Target, DNA polymerase III subunit chi from Alphaproteobacteria: MNKFLSKPEINLYFIKSKFNFLVSKLCSDLMKKKKKLLINLKNNDEMNDLDKFLWTTPKDSFLPHRILEEKIDNLDHILLFNGNYLNYSYPKFFKILLVSPSVTIRKFKFFEKFLVFSYQSGSDSILKKKELENIGYNVKSFQEYDQMKWKVF

Starting design, a 91-residue minibinder: LASDFNFPPEMRFLSRRFGKKLRVQVAMLEKDLTDAVFEALKELMREEAGRKLGRSPEEFVIVFAPPPYTDDGVIHLLAVLKAPGVSDDDD

Modelled complex:
Amino acid sequence: MNKFLSKPEINLYFIKSKFNFLVSKLCSDLMKKKKKLLINLKNNDEMNDLDKFLWTTPKDSFLPHRILEEKIDNLDHILLFNGNYLNYSYPKFFKILLVSPSVTIRKFKFFEKFLVFSYQSGSDSILKKKELENIGYNVKSFQEYDQMKWKVF
Amino acid sequence: LASDFNFPPEMRFLSRRFGKKLRVQVAMLEKDLTDAVFEALKELMREEAGRKLGRSPEEFVIVFAPPPYTDDGVIHLLAVLKAPGVSDDDD
Repeated sequence: MNKFLSKPEINLYFIKSKFNFLVSKLCSDLMKKKKKLLINLKNNDEMNDLDKFLWTTPKDSFLPHRILEEKIDNLDHILLFNGNYLNYSYPKFFKILLVSPSVTIRKFKFFEKFLVFSYQSGSDSILKKKELENIGYNVKSFQEYDQMKWKVF
Repeated sequence: LASDFNFPPEMRFLSRRFGKKLRVQVAMLEKDLTDAVFEALKELMREEAGRKLGRSPEEFVIVFAPPPYTDDGVIHLLAVLKAPGVSDDDD
């Protein structure tokens, strides 16, 4: 067994609610747990929409965040970016990557944990889980069955 | 920026206008947030609101919501600035 090759944890979230709403709730929960987060969006439009959403939601307690421009520093907590995450270098204190449903990831590197969002359901969701498990990843999967309510499968 | 105050070098100030309000995020080292820095930051927030909303800086009320958030020696100040009489529902 090669002790230097640790596999990341992959959480698959199969969602029905709007992505931005679920992400704002997750960001609030992660802040309470002192967890830093990078969020990979498909393009500028998706990124700017989430940025605007996080500035105003929750209305009375909005979230510290920004769009990544050039580099990450120790002041950062929640960062939004678009592009291929494999093209960047990340500080070790960023351990979690959240992946938009619009972004496809085939390689899982640099982060300890991946929060992968998808609008797939039914047999497609089961196949996606099995595909990653067959490669050898540690996979946990969650299906939204009612607004913000999850079952493990 | 708007004053002679020497802010700490590791500080981020972000603002965005939403209707008749300005929302502000400040991130900085917790150890650097002295009373003098905090008063200067509030002045900076009012000046930014004056610039973006077209009002005198002194008119703005600053509401910090939520309470300051700290993580790993970094403090985050989150504020909403509005003139008196502006509805809390205007975002």

The site on the target centers on helical residues Asp51, Lys52, Trp55 and Thr56 and the loop from Lys59 to Arg66. It also includes Met31, Lys34, Lys36 and the loop from Asp73 to His77. The binder meets this surface mainly with side chains from its β-strands. All structures and outcomes described here are computed, and none comes from measurement.

## Round 1: E10Q

Binder Glu10 lies in a loop and only grazes target Asn74 and Leu75. With E10Q, predicted binding holds. Gln10 makes the same glancing contacts, so the charge seems to matter little here, and the starting design is retained.

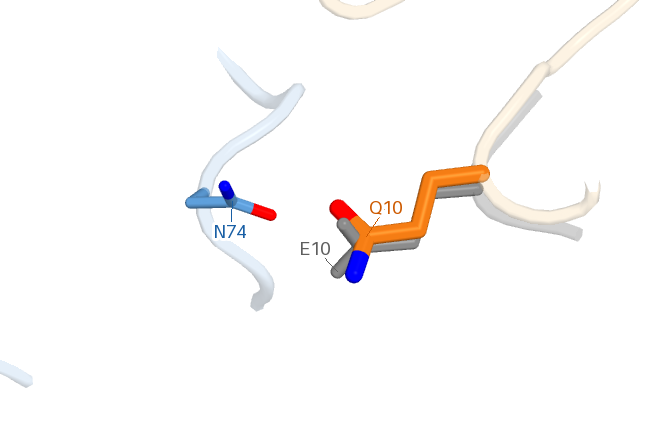
E10Q beside target Asn74, with the old side chain gray, the new one orange and target residues blue. Here and below, any dashes link polar atoms that lie close in one sampled model; the text goes by what most predictions agree on, which may be fewer bonds.

## Round 2: R16F+Q25L

Binder Arg16, on strand 1, forms a salt bridge with target Asp51 and lies against Lys52 and Trp55. Binder Gln25, on strand 2, contacts target Trp55 and Pro64 and hydrogen bonds to His65, including its backbone. The modelled interface after R16F+Q25L is much less stable, and no reliable binding arrangement emerges. Neither hydrophobic side chain can supply the polar bonds of its predecessor, a likely cause, although their shares cannot be separated. The pair is discarded.

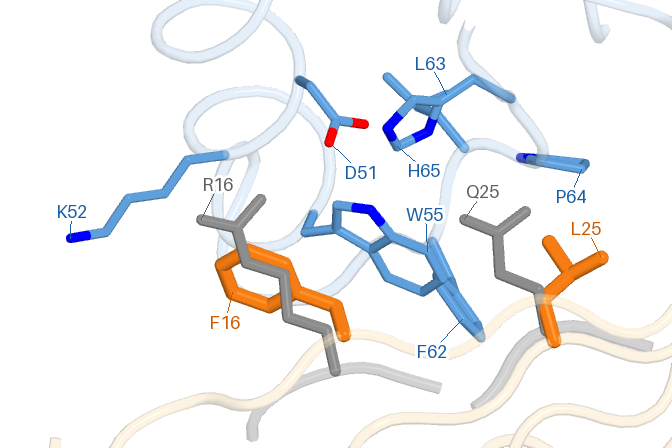
R16F+Q25L with target Asp51, Lys52, Trp55 and Phe62 through His65.

## Round 3: V63N+A83L

Neither binder Val63, on strand 3, nor Ala83, in a loop, has a persistent contact with the target. Compared with the best design so far, V63N+A83L is predicted to enhance affinity. Asn63 and Leu83 also make no lasting contact, so the interface does not explain the gain, and neither can be credited alone. Both are carried forward.

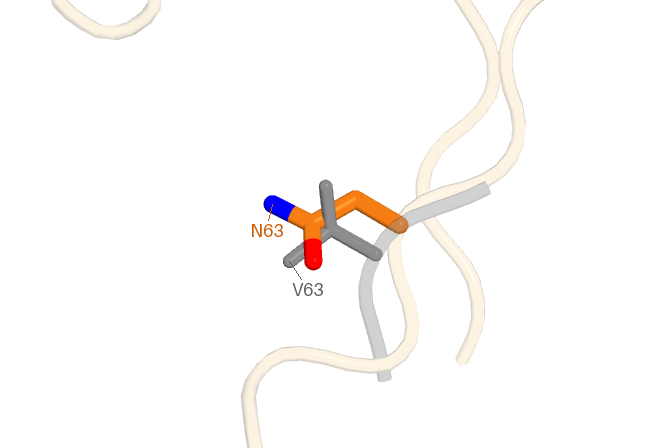
V63N, with no target residue near enough to be drawn.

## Round 4: E10Q

E10Q is now made in the design carrying Asn63 and Leu83, where binder Glu10 still brushes target Asn74 and Leu75. The replacement is not expected to change binding. Glutamine again keeps these marginal contacts, consistent with a peripheral position, and Glu10 stays.

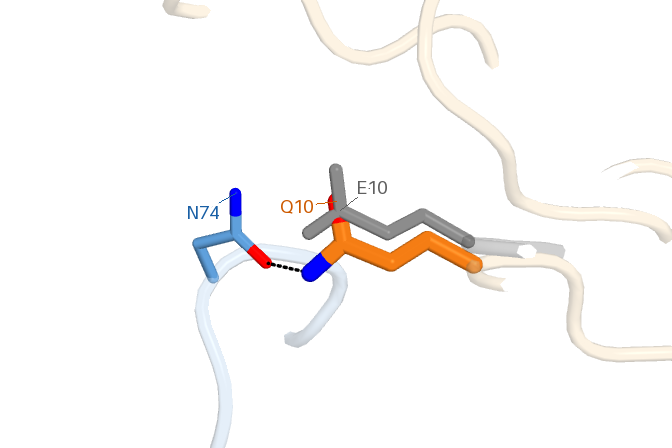
E10Q next to target Asn74.

## Round 5: R16Y

This round alters only binder Arg16, which pairs with target Asp51 and rests on Lys52 and Trp55. R16Y is strongly unfavorable for predicted binding. The binder adopts a different pose, in which Tyr16 has no stable contact with the target. Both aromatic residues tried here lack the positive charge that complements Asp51, suggesting that a ring cannot stand in for arginine's charged tip and flexible stem. Arg16 is kept.

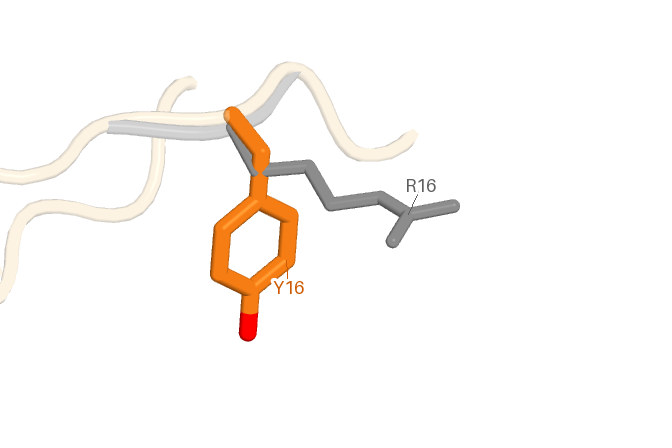
R16Y with the two binders superposed and no target residue close enough to be drawn.

## Round 6: P68Y

Binder Pro68, on strand 4, does not consistently reach the target. The computed verdict on P68Y is improved binding. Tyr68 packs against target Met31 and Pro64, plausibly because its large ring reaches nonpolar surface that proline cannot.

Other contacts shift as well. Binder Tyr69 gives up its packing and backbone hydrogen bond with target Met31 and its hydrogen bond to His77. Meanwhile, binder Ala65 settles against target Ser61, binder Thr70 meets target His77, and binder Arg23 gains a hydrogen bond to the backbone of target Lys59. The benefit may come from this whole rearrangement. P68Y joins V63N+A83L in the best design so far.

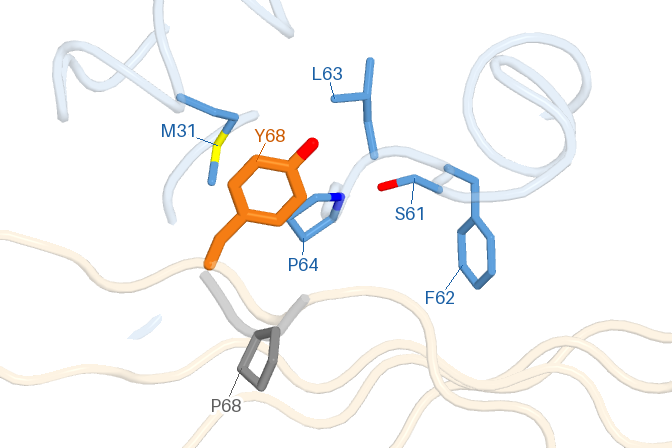
P68Y, with the two binders superposed, beside target Met31 and Ser61 through Pro64.

## Round 7: M11I

Binder Met11, a loop residue, makes only faint contact with target Leu75. The predicted consequence of M11I is that binding holds. Ile11 touches Leu75 just as lightly, so trading a flexible hydrophobic side chain for a branched one appears to offer nothing. Met11 remains.

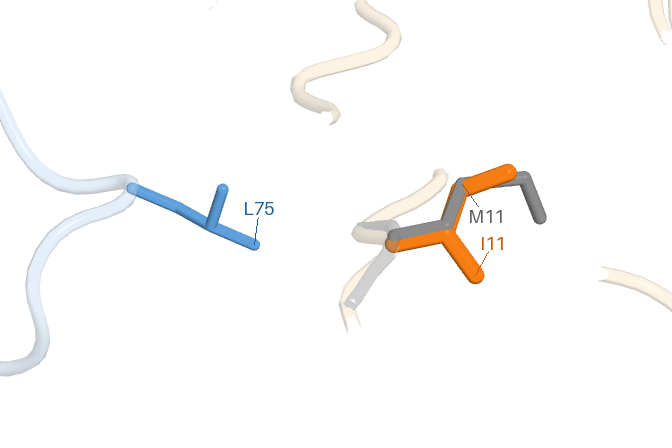
M11I near target Leu75.

## Round 8: M28A+A79I

Binder Met28, on strand 2, grazes target Leu75, and binder Ala79, on strand 5, grazes target Phe62. After M28A+A79I, the interface is predicted to be far less stable. No dependable pose is obtained, a result that such slight contacts do not explain. Shrinking one side chain and enlarging another may disturb the binder's own packing, and either could be responsible. Neither is kept.

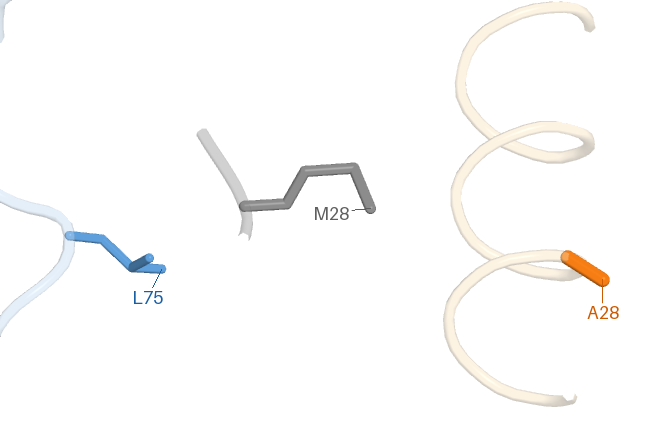
M28A, superposed on the earlier design's pose, near target Leu75.

## Round 9: H76F+L83P

Binder His76, on strand 5, rests on target Pro64, while binder Leu83 has no regular partner on the target. H76F+L83P is predicted to preserve the affinity of the best design so far. Phe76 keeps Pro64 and also reaches target Met31 and His77, Pro83 makes no lasting contact, and binder Arg23 loses its packing on target Thr56. Gains and losses may cancel; a wider set of contacts need not mean better predicted binding. The pair is not adopted.

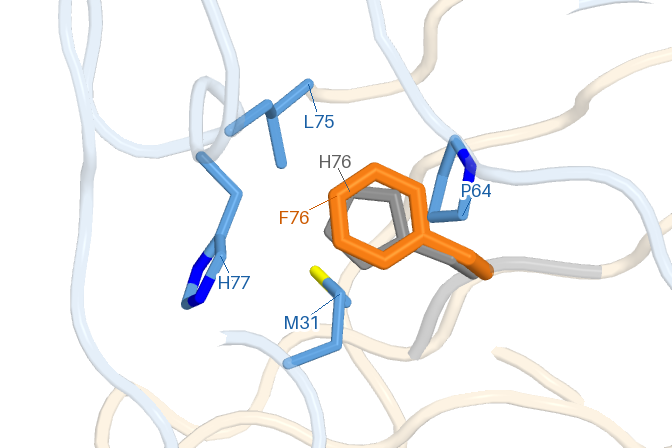
H76F among target Met31, Pro64, Leu75 and His77.

## Round 10: Q25N+V80G

Binder Gln25 lies against target Trp55 and Pro64 and hydrogen bonds to His65, whereas binder Val80, on strand 5, only skims target Phe62. These replacements are expected to hurt binding severely, and the variant cannot be placed on the target with confidence. Asparagine retains the amide but may be too short to reach His65, while glycine may destabilize the strand. The two effects are not distinguishable here, and both original residues stay.

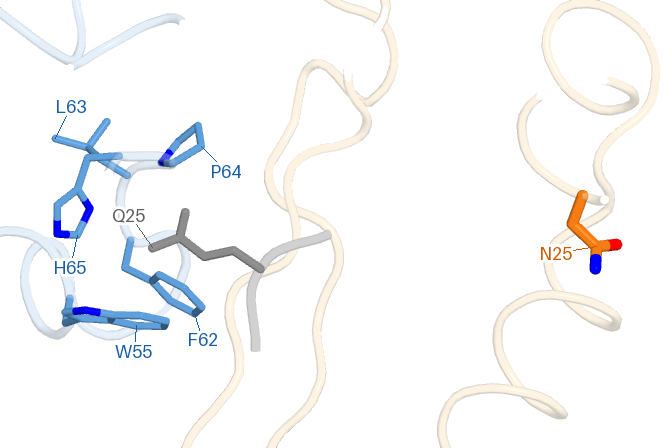
Q25N, superposed on the earlier design's pose, with target Trp55 and Phe62 through His65.

## Round 11: D72S+L78A

Binder Asp72, in a loop, forms a salt bridge with target Lys36, and binder Leu78, on strand 5, covers target Phe62 and Pro64. D72S+L78A is neutral for predicted binding. Ser72 merely brushes target Asn74, and Ala78 keeps only Phe62. Binder Arg23 also loses its contact with target Phe62 and its hydrogen bonds to the backbone of Trp55 and Lys59.

In return, binder Ala65 meets target Phe62, and binder Tyr68 contacts target Lys34 and hydrogen bonds to the backbone of Met31. This resettling may compensate for the smaller side chains. The best design so far is unchanged.

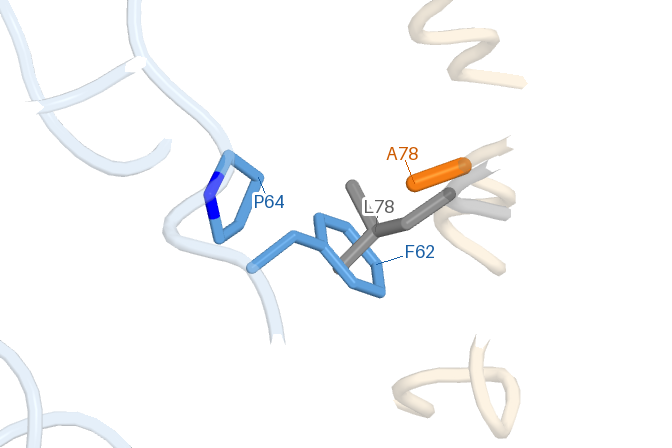
L78A beside target Phe62 and Pro64.

## Round 12: D89E

Binder Asp89, in the acidic C-terminal tail, engages target Lys59 through a salt bridge and a backbone hydrogen bond. The modelled verdict on D89E is steady binding. Glu89 keeps the salt bridge but not the hydrogen bond, which therefore seems to contribute little. Asp89 is retained.

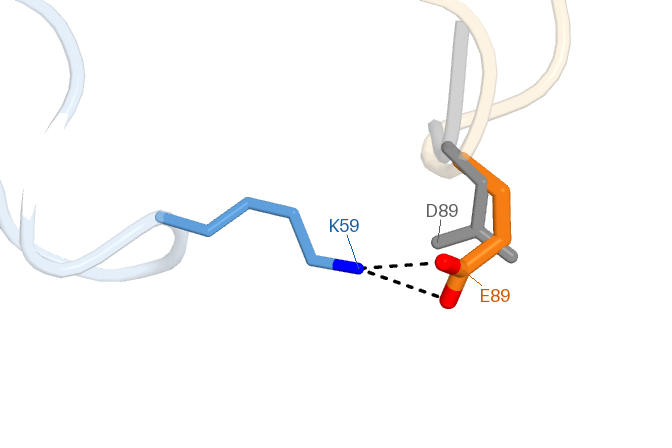
D89E with target Lys59.

## Round 13: L14F+F18E

On strand 1 of the binder, Leu14 packs against target Trp55 and Arg66, and Phe18 against target Lys52, Trp55 and Thr56. With L14F+F18E, predicted binding worsens sharply. Phe14 keeps the same partners, but Glu18 retains only Thr56. Binder Arg23 loses target Thr56, and binder Gln25 gains target Phe62. Putting a carboxylate in place of the ring that covers Trp55 is a plausible cause, though the bulk of Phe14 may also contribute. The pair is dropped.

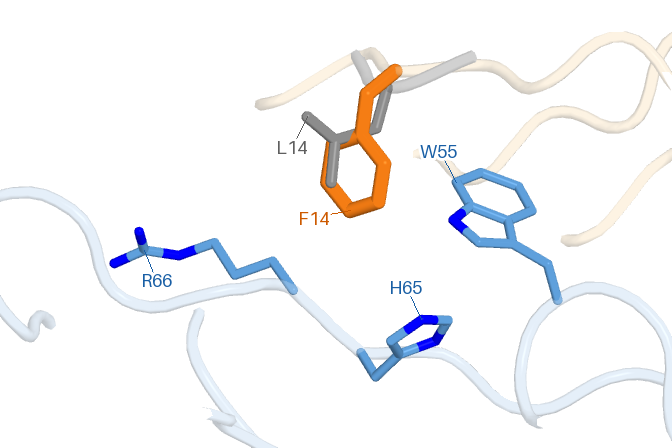
L14F with target Trp55, His65 and Arg66.

## Round 14: D89Y

This round returns to binder Asp89, with its salt bridge and backbone hydrogen bond to target Lys59. The computed interface after D89Y is about as stable as before. Tyr89 preserves the hydrogen bond and forfeits the salt bridge. Together with D89E, this suggests that either interaction is dispensable on its own, perhaps because the tail is mobile. Asp89 stays.

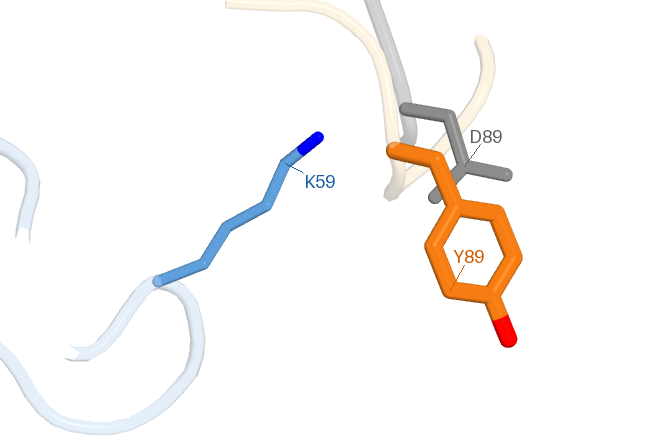
D89Y with target Lys59.

## Round 15: F18E+Q25H

Binder Phe18 contacts target Lys52, Trp55 and Thr56, and binder Gln25 combines packing on target Trp55 and Pro64 with hydrogen bonding to His65. Relative to the best design so far, F18E+Q25H is predicted to reduce affinity. Glu18 again touches only Thr56, and binder Arg23 again loses that target residue. His25 keeps the packing but not the hydrogen bonds.

Both variants containing F18E fare worse, which points toward a need for the ring, although F18E is never tested alone. The drop is smaller than in round 13, so the accompanying replacement evidently matters too. Neither change is carried forward.

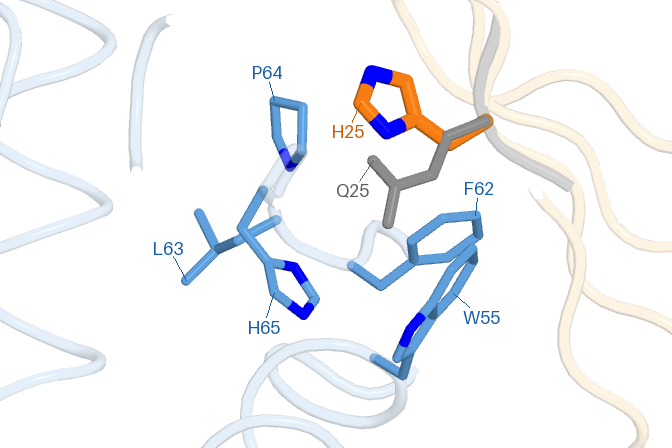
Q25H with target Trp55 and Phe62 through His65.

## Round 16: D91E

Binder Asp91 ends the chain and has no sustained contact with the target. D91E is expected to leave binding essentially unchanged. The longer Glu91 just reaches target Thr56, apparently too lightly to matter, and is not adopted.

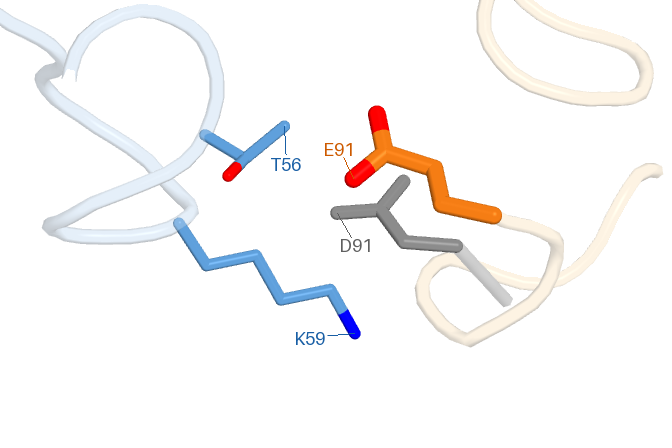
D91E near target Thr56 and Lys59.

## Round 17: D90E

Binder Asp90, also in the tail, makes passing contact with target Lys59. D90E is computed to be neutral for binding. Glu90 has the same charge and the same slight contact, which probably accounts for the result, and Asp90 remains.

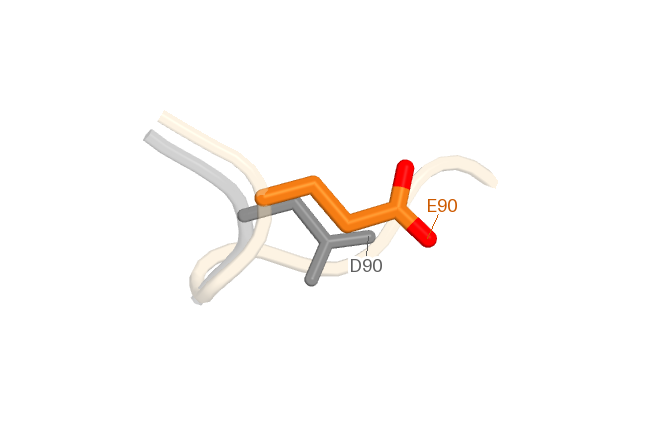
D90E, with no target residue within drawing range.

## The final design and the target's preferences

The best design overall is that of round 6, carrying V63N+P68Y+A83L. It has a confidently modelled interface and is predicted to bind far better than the starting design.

Final sequence: LASDFNFPPEMRFLSRRFGKKLRVQVAMLEKDLTDAVFEALKELMREEAGRKLGRSPEEFVINFAPPYYTDDGVIHLLAVLKLPGVSDDDD

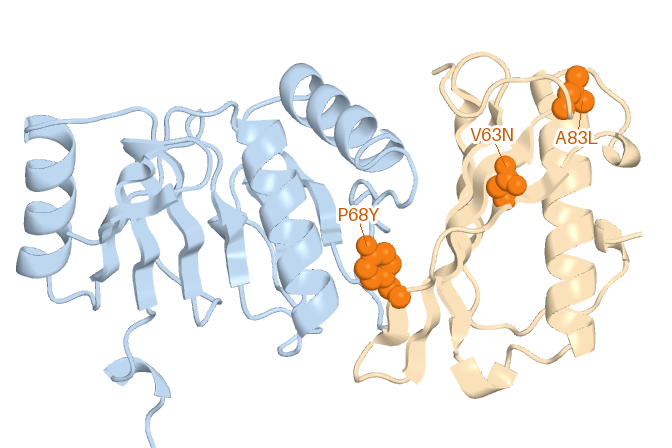
The final complex, with the target pale blue, the binder pale orange and side chains that differ from the start as orange spheres.

The predictions favor a binder that surrounds target Trp55, Phe62 and Pro64 with nonpolar surface and places specific polar groups alongside. The clearest single-position evidence supports arginine at binder position 16, opposite target Asp51, and tyrosine at 68, against target Met31 and Pro64. Paired replacements suggest keeping an aromatic ring at 18, over target Trp55, and glutamine at 25, where its length and amide suit target His65. Binder Leu14 and Arg23 also pack on target Trp55, and binder Arg12 pairs with target Asp73 and Asp76, but none is varied alone. Asn63 and Leu83 are favored together for reasons the contacts do not reveal.

Binder positions 10, 11 and 89 to 91 tolerate the replacements tried without predicted benefit, as do 72, 76 and 78 in their respective pairs. The predictions argue against an aromatic residue at 16 and, less directly, against an acidic residue at 18 or loss of the hydrogen bonds at 25. They also call for caution in resizing strand residues such as Met28, Ala79 and Val80, which hardly touch the target but may support the binder's fold.